The target is the OmpA-like domain-containing protein of a Deltaproteobacteria bacterium. Its site spans the strands and loops near both ends of the chain shown, together with a neighboring loop that carries basic side chains.

Target sequence: MVAPVSIYFDFDSSTISDEGRSKLQSFYEAARRSDLPVRIEGNCDERGTAEYNLALGQRRADAAKKYLVNLGMDGSRIRTVSNGKEKPRGQGHDEDGWRENRRDDVQPEG

Starting nanobody (VHH) sequence: DVQLVESGGGLVQPGGSLRLSCAASESISNGFFLAWYRQGPGEQRELVAVIFSGGRTDYADSVKGRFTISRDNAKNMVYLLMSNLRPEDTAVYYCNRDGEGPWGQGTQVTVSS

Predicted complex (target, then binder):
């Protein structure tokens, strides 16, 4: 069983942190033993337009995909999707809520 | 922070069944996944069962066919139905949202003849 992971971003950024890279490395090591497809969903906090955040979420998901490919994963296994700001995890209108929403959710899809 | 309280553990004989419950202090419908973990004596916490927000489930190989995870979003509840229990299933069981803290106290399951 490959454990799903979330990686988090700073405001308006699609740069993967050291912690994010460590999580993706661990996901890769587990996932390389499997042929299951991988799904990456990019997410944003509420600030900005829906259109802007749809694009930002896509950039976040694509960044994670690029990192997994650089580790050795076949890119044809990886599907990226952006939810923009439309699927919040954090509900508060403050940094605590916003930080939870600036994320990629990475899972095996079978 | 959502708080998760596990219950339903106990002492059971091999081959027996238990249903674990997990009560959440807030809505559980807005997460990535809900999961049950377990930690045996001297072991690291391991993922046992997962249910994603879309309803898809997955299980550790050691429990496939014996354990079933489910959720009731209206009641903010997560369940783990465990059947055909074995001594190696002995552990403290935890539920969690998205695999991140805070962790509850867990509920002890002991399978012994």
């Amino acid at each position: 069983m490959v454990a799903p992971v979330s990686i988090y971003f700073d405001f308006d950024s699609s740069t993967i942190s050291d912690e994010g890279r460590s999580k993706l490395q661990s996901f890769y090591e587990a996932a390389r033993r499997s042929d299951l497809p991988v799904r990456i969903e990019g997410n944003c906090d509420e600030r900005g337009t829906a259109e802007y955040n749809l694009a930002l979420g896509q950039r976040r998901a694509d960044a994670a995909k690029k990192y997994l490919v650089n580790l050795g994963m076949d890119g044809s296994r990886i599907r990226t999707v952006s939810n923009g700001k439309e699927k919040p995890r954090g509900q508060g209108h403050d940094e605590d809520g916003w930080r939870e929403n600036r994320r990629d959710d990475v899972q095996p899809e079978g | 922070d959502v708080q998760l309280v596990e219950s339903g553990g106990g002492l059971v004989q091999p081959g027996g069944s238990l249903r674990l419950s997990c009560a959440a202090s807030e809505s559980i419908s807005n997460g990535f996944f809900l999961a049950w973990y377990r930690q045996g004596p001297g072991e690291q916490r391991e993922l046992v069962a997962v249910i994603f927000s879309g309803g898809r489930t997955d299980y550790a190989d050691s429990v496939k066919g014996r354990f079933t995870i489910s959720r009731d979003n209206a009641k903010n509840m997560v369940y783990l139905l465990m059947s055909n229990l074995r001594p190696e299933d002995t552990a403290v069981y935890y539920c969690n949202r998205d695999g991140e803290g805070p962790w509850g106290q867990g509920t002890q399951v002991t399978v012994s003849s």

All structures and outcomes here are computed predictions, and none has been tested experimentally. Numbering runs sequentially along each chain and follows no antibody scheme. Residues belong to the binder unless assigned to the target.

In the starting design, F32, F33 and F52 gather around target P4, while L47, V50 and D58 lie against target M1. R56 hydrogen-bonds near the target's C-terminus, and D98 and E100 form salt bridges with target R89. Each trial is made from and compared with the parent, the best design so far.

The first trial combines F32W in CDR1 with R56L in CDR2, and predicted affinity falls. F32 rests on target P4, D105, V106 and Q107, whereas tryptophan meets target R89 in a shifted pose. Leucine touches target G110 but cannot make arginine's hydrogen bonds, and D98 loses its salt bridge. Either change could be responsible.

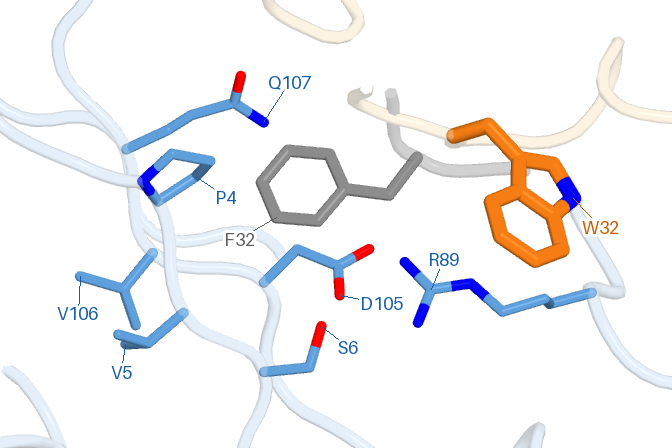
F32W, with the old side chain in gray, the new one in orange, and target residues including P4, R89 and D105 in blue. Here and below, any dashes link polar atoms that lie close in one sampled model; the description keeps to bonds found in a majority of the models.

With R56A alone, the design is far less likely to bind, by the model. Arginine hydrogen-bonds to target Q107 and the backbone of target P108, and the alanine variant cannot be placed reliably. This suggests that the long hydrogen-bond donor helps anchor CDR2.

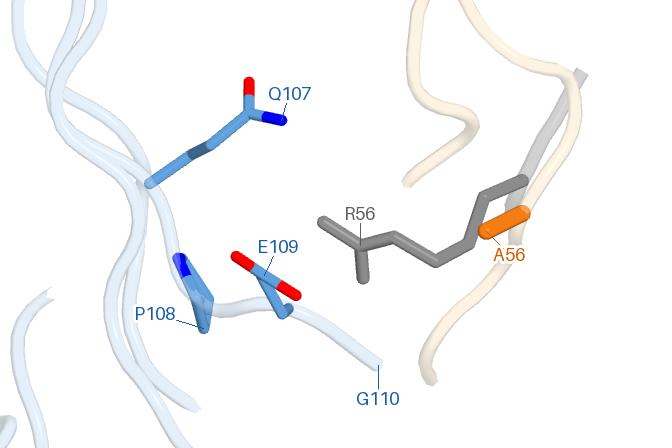
R56A beside target Q107, P108, E109 and G110.

Pairing D58E in CDR2 with E100A in CDR3 makes the modelled interface deteriorate. Residue 58 still lies against target M1, but alanine gives up the hydrogen bond and packing with target Y8 and the salt bridge to target R89. The binder shifts, and F32 loses much of its packing. The missing glutamate is a plausible cause, though it is not isolated here.

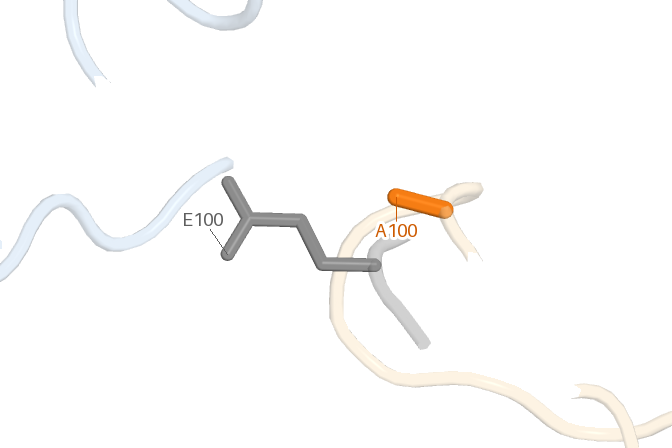
E100A, with the old binder superimposed on the new pose.

F32P lowers predicted affinity. Of phenylalanine's partners, proline retains only target D105, and R56 loses its hydrogen bond to target Q107. The small ring probably covers too little of the strand surface.

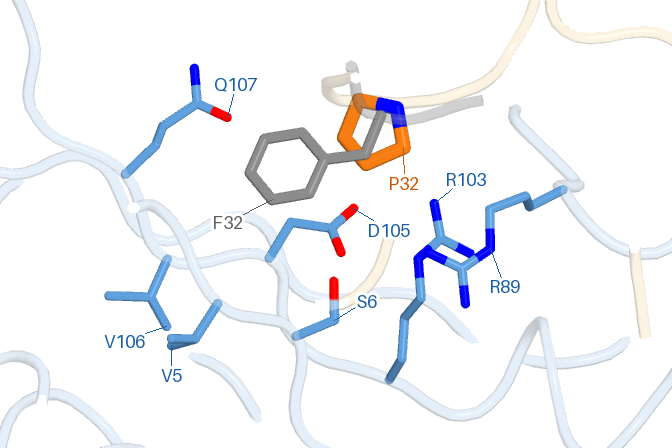
F32P near target D105, V106 and Q107.

Predicted affinity also falls with F32T. Threonine leaves the surface that phenylalanine covers and only grazes target R89. As the binder moves, F33 gains target V5 and D105, which apparently does not offset the lost hydrogen bonds from R56 to target Q107 and from E100 to target Y8.

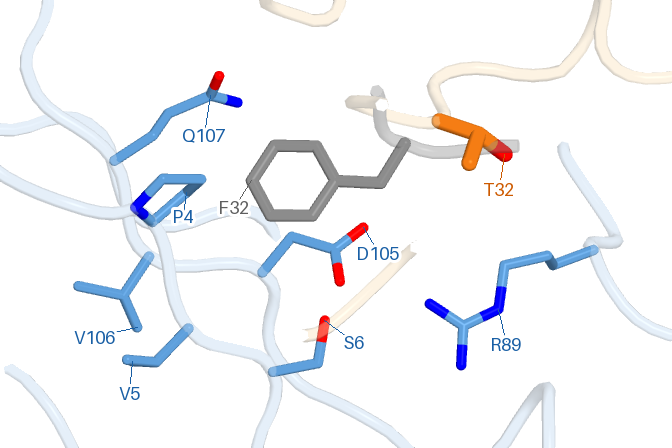
F32T with target P4, R89, D105 and Q107.

G31I and E100I together leave the design much less likely to bind, by the model. G31 has no stable contact in the parent, while isoleucine at 100 cannot reproduce glutamate's polar bonds to target Y8 and R89. No dependable binding arrangement emerges, and the two effects cannot be separated.

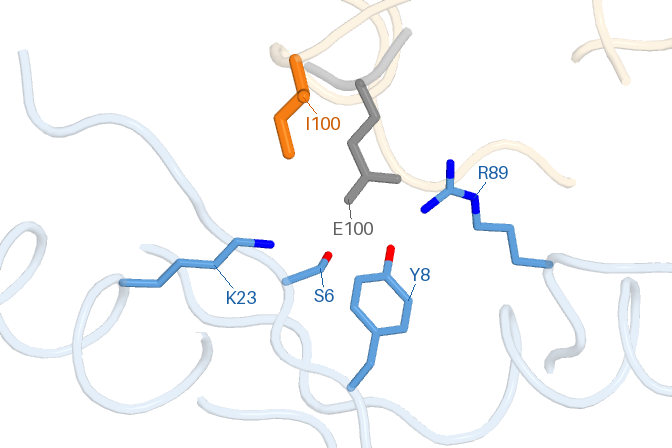
E100I, with the variant overlaid on the parent's pose, near target Y8, K23 and R89.

The next trial introduces F32H and D58Q, and the modelled interface improves. Histidine settles against target R89, and glutamine keeps the contact with target M1 while removing a negative charge. In the shifted pose, the G31 backbone hydrogen-bonds to target R89, F33 reaches target D105 and V50 meets target P4, although E100 loses its salt bridge. The new arrangement may suit CDR1 better, but neither change can be credited alone. Both are carried forward.

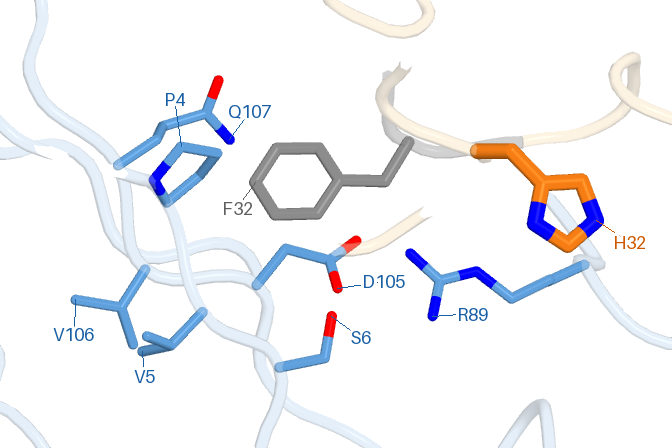
F32H among target P4, R89, D105 and Q107.

On this parent, H32Y with Q58E reduces predicted affinity. Tyrosine stays against target R89 and hydrogen-bonds to the target's E100, while residue 58 remains on target M1. D98 gains contact with target S6, but hydrogen bonds are lost between R56 and target P108 and between the binder's E100 and target Y8. The larger ring, the restored negative charge or both may be at fault.

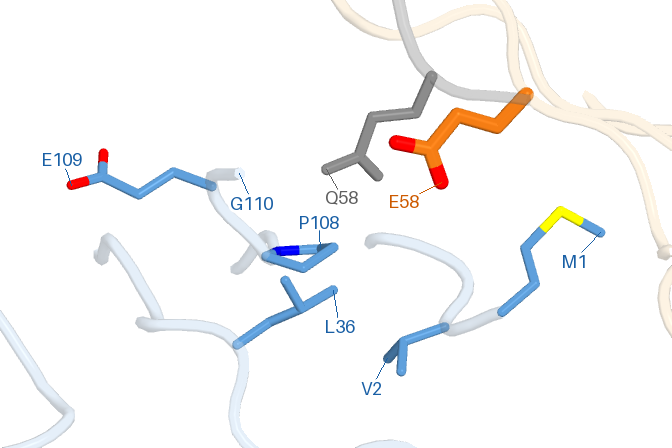
Q58E near target M1, P108, E109 and G110.

Predicted affinity rises with F52L in CDR2. Leucine keeps phenylalanine's packing against target P4 and P108 but releases target Q107, which now contacts F33 and hydrogen-bonds to S53. The smaller hydrophobic side chain seems to fit the two prolines while leaving room for its neighbors to engage the glutamine. F52L joins the parent.

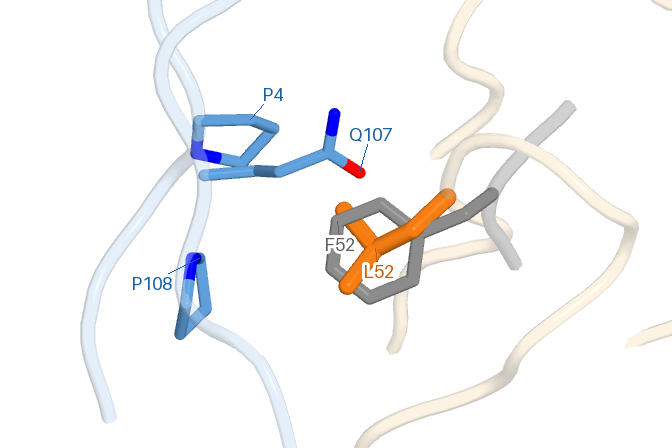
F52L beside target P4, Q107 and P108.

With F33Y in CDR1, the modelled interface deteriorates sharply. Tyrosine retains target P4 and picks up target V5, but loses target D105 and Q107. Since the only addition is a hydroxyl, the site probably accommodates extra length or polarity at the ring tip poorly.

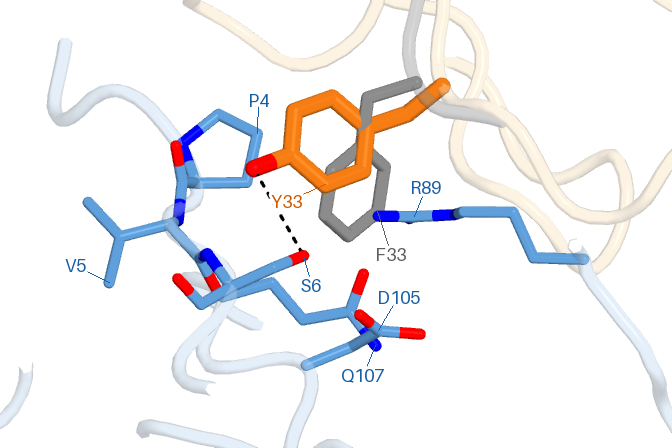
F33Y with target P4, V5, D105 and Q107.

Y59K makes binding less likely, by the model. Both side chains merely brush target M1, so the contacts do not explain the result.

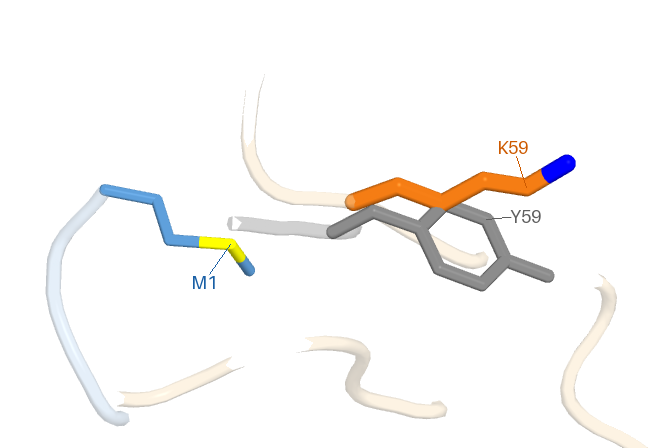
Y59K and target M1.

Combining S29L with the reversion L52F lowers predicted affinity. Residue 29 loses its faint contact with target R89 and Q91. Phenylalanine reclaims target Q107, and F33 and S53 lose their hold on it. This mirrors the F52L trial, although S29L may also contribute.

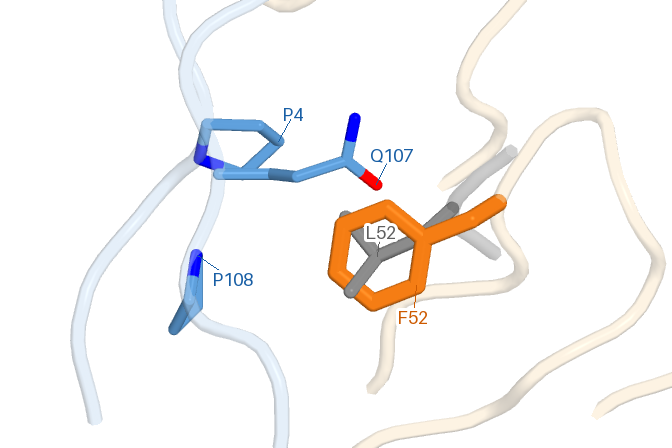
L52F beside target P4, Q107 and P108.

When L52I and R56P are made together, predicted affinity falls steeply. Isoleucine, which branches closer to the backbone, contacts target Q107 in place of target P4 and P108. Proline removes a positive charge near target R39, but also arginine's hydrogen bonds to target Q107 and P108, and the S53 hydrogen bond goes too. The result agrees with R56A without excluding a cost from L52I.

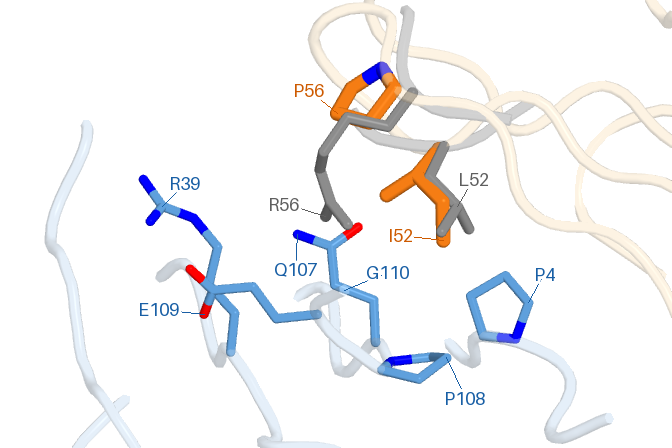
L52I and R56P with target P4, R39, Q107 and P108.

Y59F leaves predicted affinity essentially unchanged, and the parent is kept. Either ring makes only glancing contact with target M1, so the hydroxyl appears dispensable.

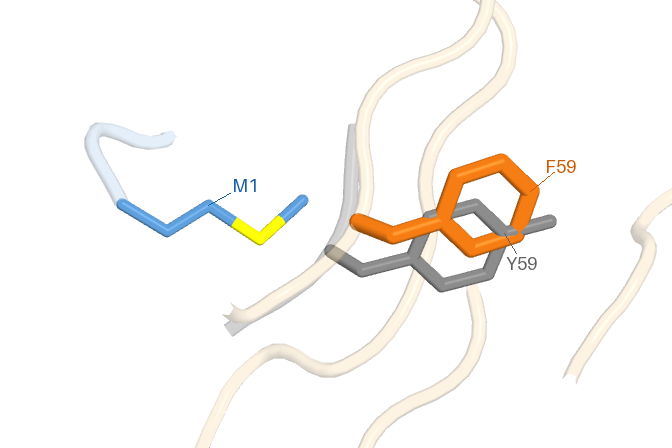
Y59F and target M1.

G31F with Y59M causes a large deterioration of the modelled interface. Phenylalanine lies against target R89, but the backbone hydrogen bond made by glycine disappears. The binder shifts, separating H32 from target R89, breaking the bond from R56 to target P108, and bringing D1 near the like-charged E100 of the target. Residue 59 stays marginal, so bulk at 31 is the likelier cause, though an unproven one.

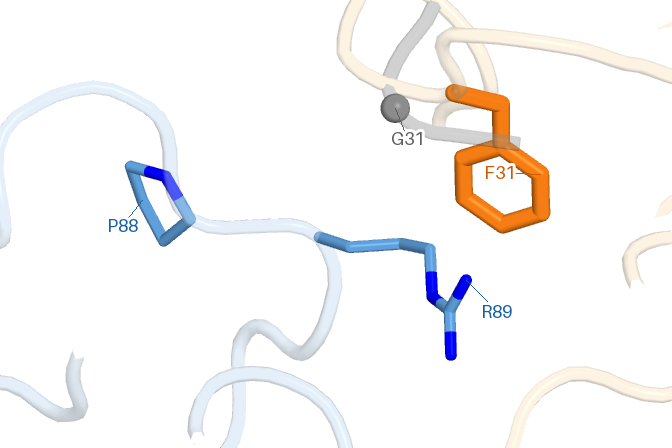
G31F next to target P88 and R89.

H32T makes the design far less likely to bind, by the model. Histidine's packing against target R89 dwindles to a light touch, and the positive R97 now sits close to that same arginine. A flat ring probably supports the target side chain better than a short, branched threonine does.

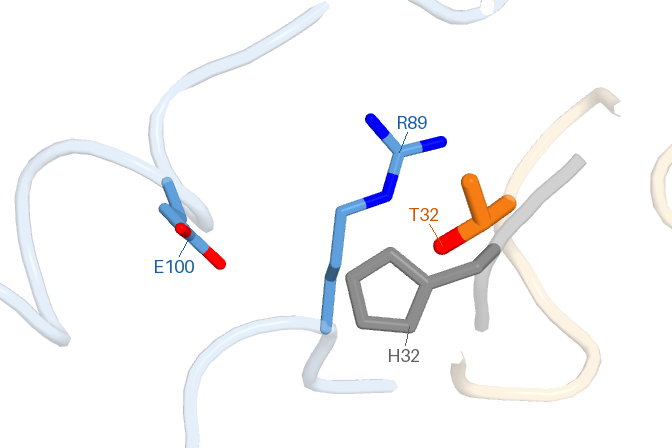
H32T near target R89 and target E100.

With G31P, the modelled interface improves. Proline preserves the backbone hydrogen bond to target R89 and adds packing against target K87, P88 and R89. Elsewhere, F33 gains target V5, L52 reaches target Q107, and Q58 hydrogen-bonds to the backbone of target G110. The compact ring may fill space against the target loop while stiffening CDR1. The change is carried forward.

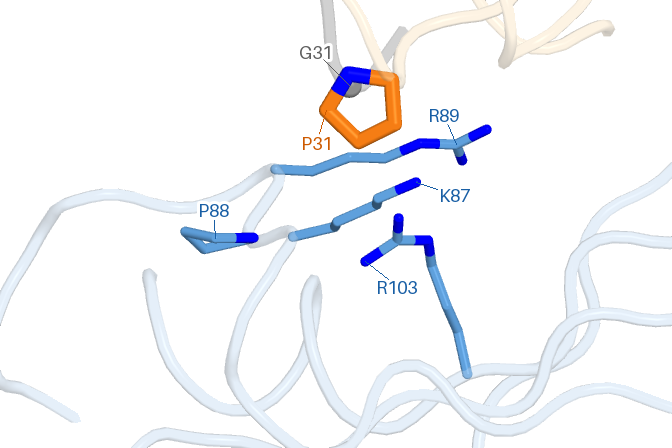
G31P with target K87, P88, R89 and R103.

E100G brings a fall in predicted affinity. In this parent, glutamate packs against and hydrogen-bonds to target Y8 and forms a salt bridge with target K23. Glycine keeps none of these contacts, which probably accounts for the decline.

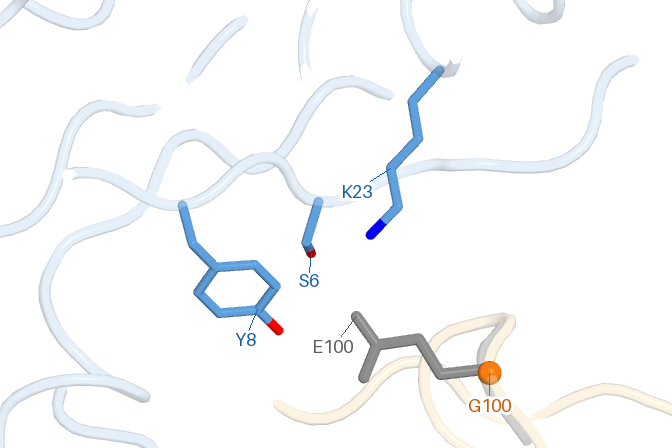
E100G near target S6, Y8 and K23.

The best design overall carries G31P, F32H, F52L and D58Q. Its interface is predicted with confidence, and by the model it is far more likely to bind than the starting design.

Final sequence: DVQLVESGGGLVQPGGSLRLSCAASESISNPHFLAWYRQGPGEQRELVAVILSGGRTQYADSVKGRFTISRDNAKNMVYLLMSNLRPEDTAVYYCNRDGEGPWGQGTQVTVSS

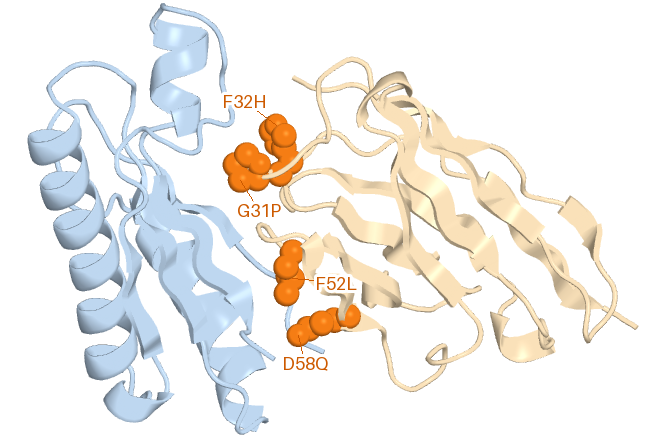
The final complex, with the target in pale blue, the binder in pale orange and the side chains that differ from the start as orange spheres.

The predictions favor a binder whose CDR1 fits closely against the target loop from K87 to R89. Proline at 31 supplies compact packing and a backbone hydrogen bond, and histidine at 32 lays a ring against target R89, which also pairs with the acidic D98. Around target P4, the preferred side chains are hydrophobic and closely sized: phenylalanine at 33, and leucine at 52, which lets S53 bond to target Q107. Polar residues hold the edges, with arginine at 56 reaching the backbone of target P108 and glutamate at 100 engaging target Y8 and K23. Glutamine at 58 bonds to the target's C-terminal backbone, although its benefit is never isolated.

The same predictions argue against threonine or proline at 32, a hydroxyl on the ring at 33, and removal of the long charged side chains at 56 and 100. Position 59 tolerates tyrosine or phenylalanine but fares worse with lysine. Bulky residues at 31, larger rings at 32 and glutamate at 58 also look unfavorable, with less certainty because each appears only alongside another change.